User: The target is UPF0250 protein CMP95_11285 from Gammaproteobacteria.

Target sequence: MNNRIPLENLKIQFPCEYPIKVIGTTSPKFFMTVMQILLKYDPSLSLAKTSERMSREGKYTSITFQFFAQGEQQLKSMFAELKNCSMVRLVL

Starting antibody Fv, numbered sequentially along each chain: VH: QVQLVQSGAEVKKPGSSVKVSCKASGGTFSTSLMSWVRQAPGQGLEYLGWILPAGDYTKYNEKFKGRVTITADKSTSTAYMELSSLRSEDTAVYYCARLDINEELDSLDFYWGQGTMVTVSS VL: DVVMTQSPLSLPVTLGQPASISCRSSQSLLDDKNNNELYWFQQRPGQSPRRLIYKGSDRSSGVPDRFSGSGSGTDFTLKISRVEAEDVGVYYCMQAVRDIMTFGQGTKLEIK

Modelled complex:
């Protein structure tokens, strides 16, 4: 069981690998949009840093990224952009 | 301008494998979906799967039961499709298709390769 | 899987007459923004497919206005108001609402 702690309550030492989970509808646009956003903030993103899980009916997908975080503002900006995506239901 | 150029026609024996390449020029390769679609003679279009090169995410049509492998080489902007354990019914034209999000229209733009004929015969 | 069903599969038409092609999906094609993730493609003999319609009803750039798409959810129609000789080919609907896109069987349009 993994709990997401709000950034304001964390003592994060940057740079670091920060796990980000994105949950949304299973569609081509979802995968393309999420990857475009993450690459904007971490150009080093690669296959070795990702995993995914699909709901039983395949309607929803959960993708976990090991994001290379360089600072608190970078993370906050990236979270805000992901949360503003209509295809994204939850960012943890 | 986006262009997709596929490798040439192939003649294969049953039980062997084929690997078709699709070189993309123009646009941003890593965040496009590089897709593969086939068409047997006189038949309709059938989606095989796709790869999103950023992150190497792949999705496959279950019909092919693990016989299809799609890969991408970001350094050459080239996608590959390998189909193993070939059967005569795999004789088809194999197309690559690149899909980009058009944010203004909130739709997918489609760019198609010229197709690669793969013939499987004894 | 989303099953796409076209009818008719064969459509012989006299030049200048209208043509209508039906496409039905096994599931709604509306996305989270209420856009229909339904595309129509034309494939002329010996050529790669070409997108005609996106979002169920919007014409792609360069597509003549005699082509129109309509419908929503699970039922869609492609119409050609006056068939011309260059319209010969196979027409496909395709869904992009799920991660693996699927096509209808195709409708072969021929001039009789």

Expert: All structures and outcomes here are a model's predictions, plausible but not verified by measurement.

User: What happens with VH Y57Q and I101D together?

Expert: VH Y57 rests on target M35, and VH I101 on target M32 and T33. The pair is expected to hurt. No reliable binding pose emerges, perhaps because polar side chains suit this methionine-rich helix poorly, though neither change can be singled out.

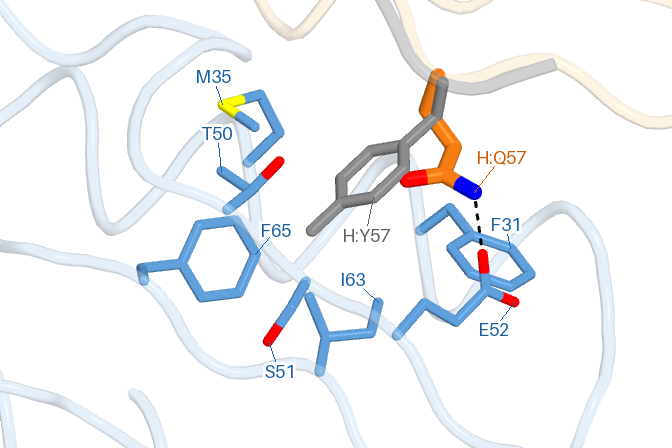
VH Y57Q, with the old side chain gray, the new one orange, and target residues including F31, M35 and E52 blue. Only one of the repeated predictions is pictured each time, with dashes for its possible hydrogen bonds; the text counts only contacts that most of the models share.

User: And VH L52A with VL M101Q?

Expert: VH L52 lies against target F31, M32 and M35, and VL M101 against target P28. Predicted binding stays about the same. The alanine keeps only target F31, and the glutamine just grazes target P28. Gains elsewhere, including a salt bridge from VL D31 to target K29, may compensate.

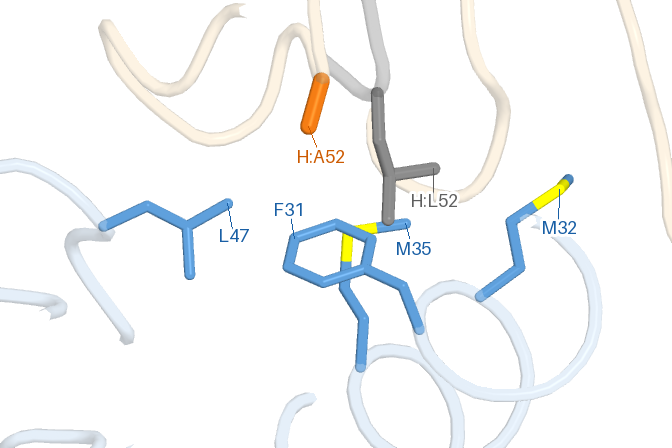
VH L52A beside target F31, M32, M35 and L47.

User: What about VH S32R?

Expert: This CDR-H1 serine only brushes target M32. The step is neutral by the score. Arginine merely skims target M32 and Q36, probably too lightly to matter.

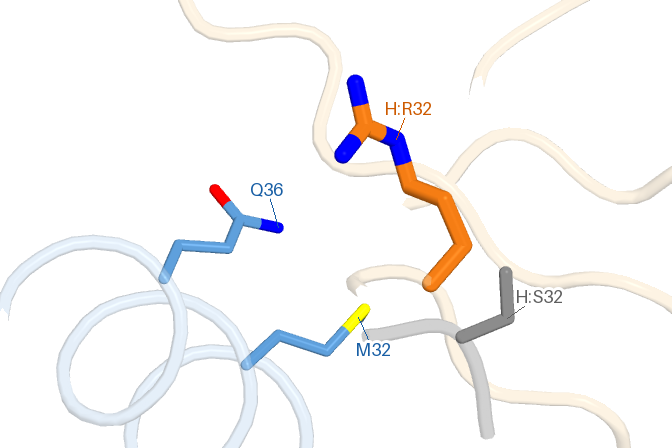
VH S32R with target M32 and Q36.

User: How does VH G55N fare?

Expert: The glycine, in CDR-H2, has faint contact with target M35, L47 and T50. Little effect is expected. Asparagine meets target S46 and forms a backbone hydrogen bond with target L47, but VH A54 loses target M35, possibly offsetting the gain.

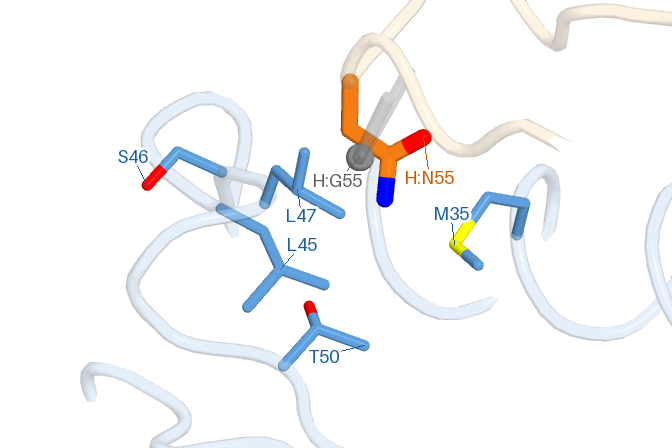
VH G55N near target M35, S46 and L47.

User: What does VL D32Y do?

Expert: This CDR-L1 aspartate hardly reaches target T25, S86 and M87. The change is predicted to neither strengthen nor weaken binding. Tyrosine settles against target S86, M87 and R89, so added contact alone seems insufficient here.

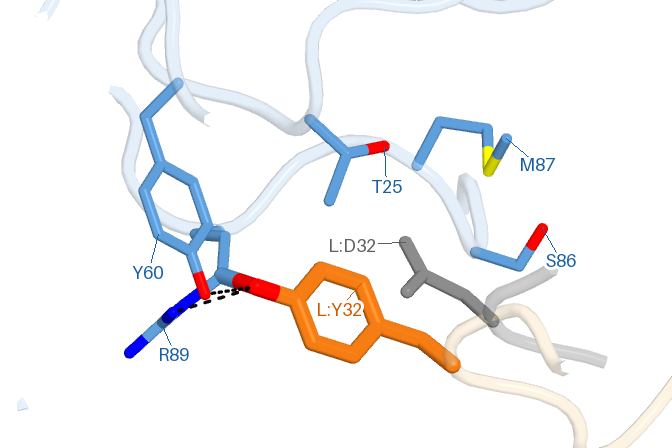
VL D32Y with target S86, M87 and R89.

User: And VL A96V?

Expert: The alanine, in CDR-L3, lightly touches target P28. This variant ranks about level with the starting design. Valine sits more snugly on that proline, suggesting room for a little extra bulk but no reward for it.

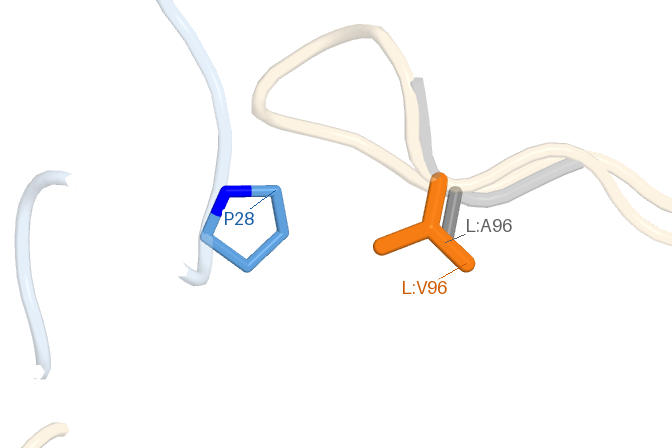
VL A96V beside target P28.

User: What about VH I101T plus S107G?

Expert: In CDR-H3, VH I101 covers target M32 and T33, while VH S107 grazes target K29. The result is inferior by the score. Threonine keeps target M32 and hydrogen-bonds to target Q36 but loses target T33, and the glycine stays peripheral. Reduced hydrophobic cover is a plausible cause, although glycine could also loosen the loop.

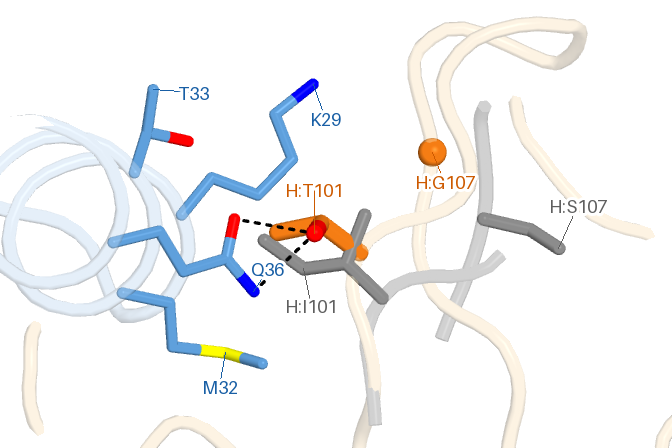
VH I101T and S107G with target K29, M32, T33 and Q36.

User: What follows from VH L33D?

Expert: This CDR-H1 leucine presses on target P28 and M32. The change is predicted to weaken binding greatly, and the model cannot place the antibody reliably. Burying a charge against these nonpolar side chains is probably costly, since neither can replace the water it sheds.

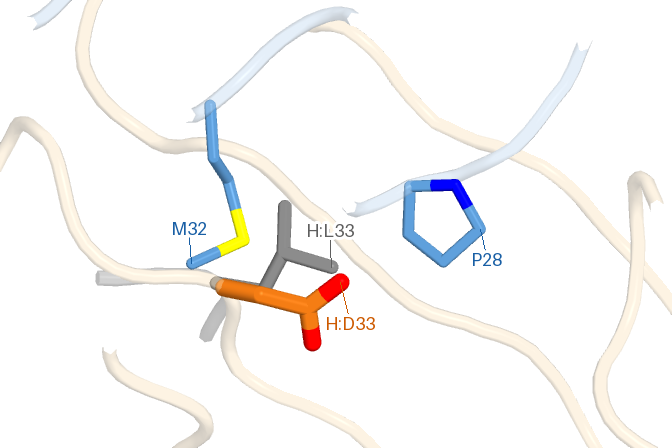
VH L33D with target P28 and M32.

User: And VH G55L with L108R?

Expert: VH G55 sits at the fringe of target M35, L47 and T50, and VH L108 leans on target K29. Together the changes are expected to hurt badly, leaving no dependable pose. Arginine might repel that lysine, or leucine might crowd CDR-H2; this step cannot separate the two.

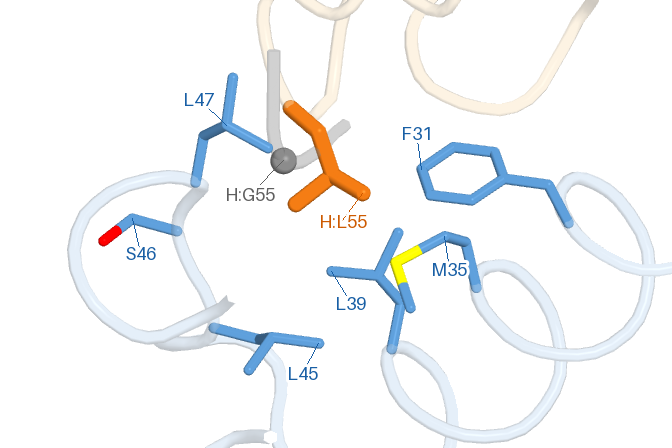
VH G55L among target M35, L39 and L47.

User: What does VH Y57A do alone?

Expert: The tyrosine contacts target M35. Replacing it is predicted to weaken binding. Alanine touches target F31 instead, and VH A54 also loses target M35. The large ring likely covers this hydrophobic surface as a methyl group cannot.

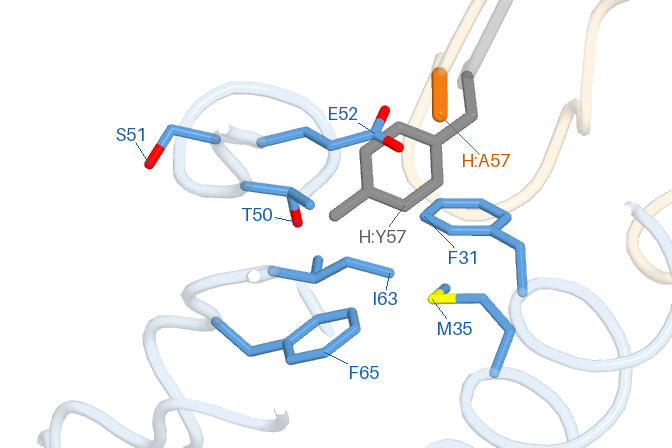
VH Y57A near target F31, M35 and E52.

User: How about VL V97A?

Expert: This CDR-L3 valine only skims target T26 and S27. The change is expected to help, and it is kept in the current lead. Alanine's own contacts remain faint, but VL R98 now meets target K59 and VL D99 meets target F31, while VH A54 loses target M35. A smaller side chain may let its neighbours settle closer.

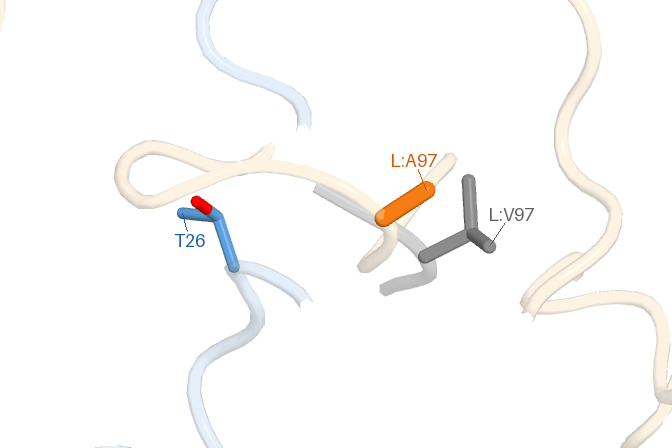
VL V97A beside target T26.

User: What happens on adding VH L52I?

Expert: In the current lead, the leucine touches target M32 and M35. Isoleucine is superior by the score and carries forward. It contacts target F31 and M32, so its branching nearer the backbone may fit this patch better while staying hydrophobic.

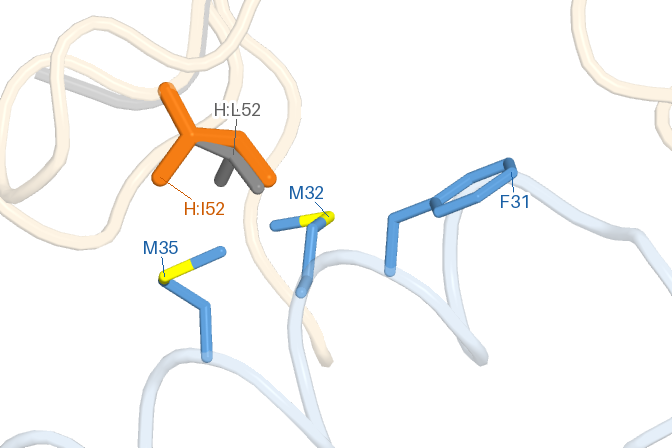
VH L52I with target F31, M32 and M35.

User: And VL Q27H with R98E?

Expert: VL Q27 brushes target E57. VL R98 hydrogen-bonds to that residue's backbone and lies along target G58 and K59, despite the lysine's like charge. The pair is inferior to the current lead by the score. Histidine makes no lasting contact, and glutamate leaves that loop, only grazing target T26, S27 and P28. Arginine's reach and hydrogen bond may matter more than charge matching.

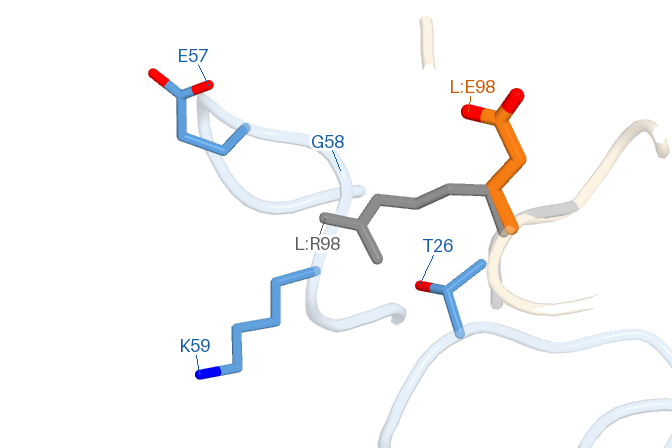
VL R98E with target T26, E57, G58 and K59.

User: What about VH L33G and S107D?

Expert: VH L33 spans target P28 and M32, and VH S107 scarcely meets target K29. This step is expected to hurt. Glycine retains just a trace of contact with target M32, and aspartate forms no salt bridge with target K29. Other VH residues gain contacts, but VL D32 and A96 lose some. A gap left by the leucine is a likely contributor.

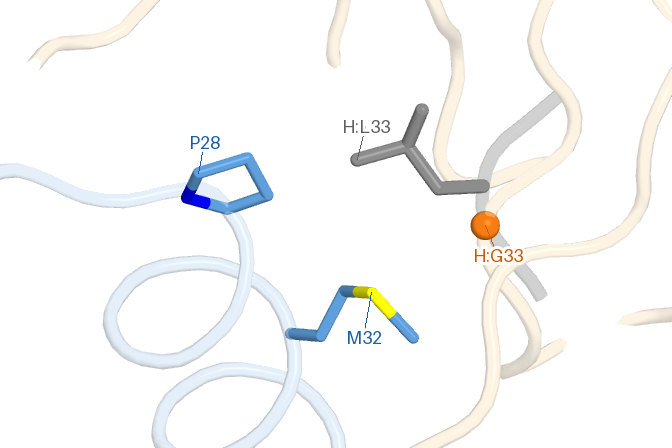
VH L33G beside target P28 and M32.

User: And VH L33M with G55P?

Expert: VH L33 again covers target P28 and M32, while VH G55 now just reaches target L47. The combination is predicted to strengthen binding, and both changes join the current lead. Methionine preserves the leucine's contacts, and proline nestles against target M35, L39 and L47. Elsewhere, VL D32 gains a hydrogen bond to target Y60, while VH T31 loses target Q36. Broader hydrophobic cover and a stiffer loop could explain the result, but neither change is tested alone.

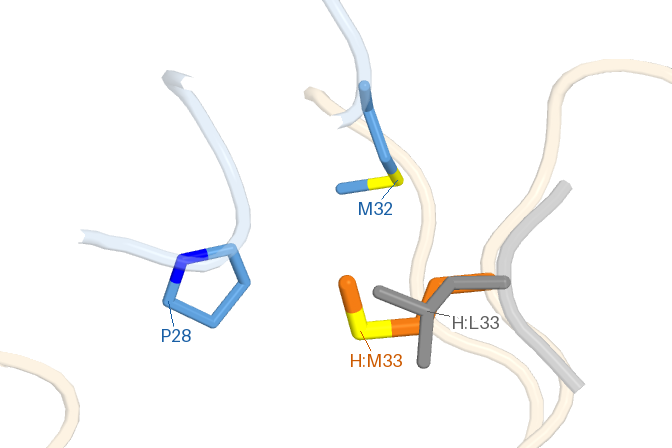
VH L33M with target P28 and M32.

User: What do VL A96W and D99W do?

Expert: In the current lead, VL A96 rests on target P28, and VL D99 on target F31 and M54. The variant is far inferior by the score, with no trustworthy pose. Two tryptophans probably overcrowd CDR-L3, though either might be responsible.

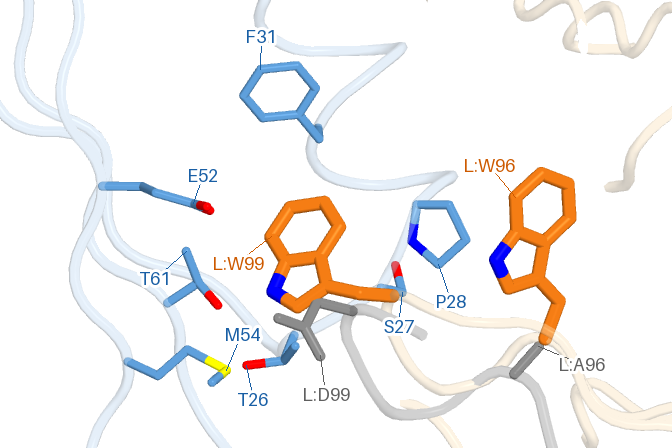
VL D99W and A96W near target P28, F31 and M54.

User: Which design ranks highest overall?

Expert: The one carrying VH L33M, L52I and G55P with VL V97A. It is far superior to the start by the score, and its interface is confidently predicted.

Its sequence: VH: QVQLVQSGAEVKKPGSSVKVSCKASGGTFSTSMMSWVRQAPGQGLEYLGWIIPAPDYTKYNEKFKGRVTITADKSTSTAYMELSSLRSEDTAVYYCARLDINEELDSLDFYWGQGTMVTVSS VL: DVVMTQSPLSLPVTLGQPASISCRSSQSLLDDKNNNELYWFQQRPGQSPRRLIYKGSDRSSGVPDRFSGSGSGTDFTLKISRVEAEDVGVYYCMQAARDIMTFGQGTKLEIK

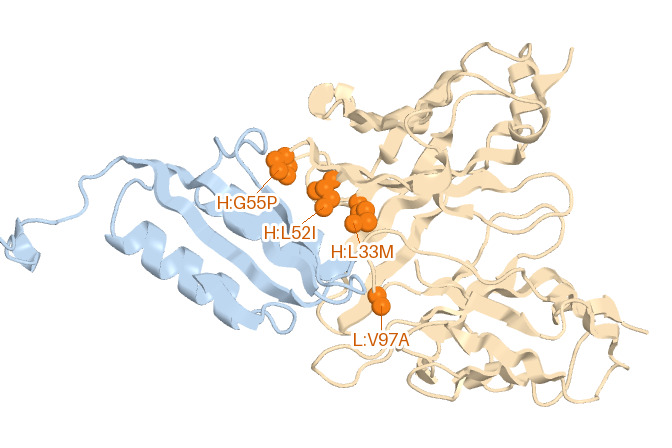
The whole final complex, with the target pale blue, the binder pale orange, and side chains that differ from the start as orange spheres.

User: What does this target want from a binder?

Expert: The predictions favor well-fitted hydrophobic cover over target P28, F31, M32 and M35, extending to target L39 and L47. That means a long nonpolar side chain at VH 33, isoleucine at VH 52 and 101, and aromatic rings at VH 50 and 57. Proline at VH 55 is favored alongside VH M33.

Around this patch, the modelled interface pairs VH D106 with target K29, VH K59 with target E52, and VL D32 with target R89, though no step isolates these salt bridges. In CDR-L3, the predictions favor small residues at VL 96 and 97, and arginine at VL 98 reaching the backbone of target E57.

They disfavor aspartate at VH 33 and losing the ring at VH 57. On the less direct evidence of paired changes, they also disfavor glycine at VH 33, polar residues at VH 101, arginine at VH 108, glutamate at VL 98, and tryptophans at VL 96 and 99.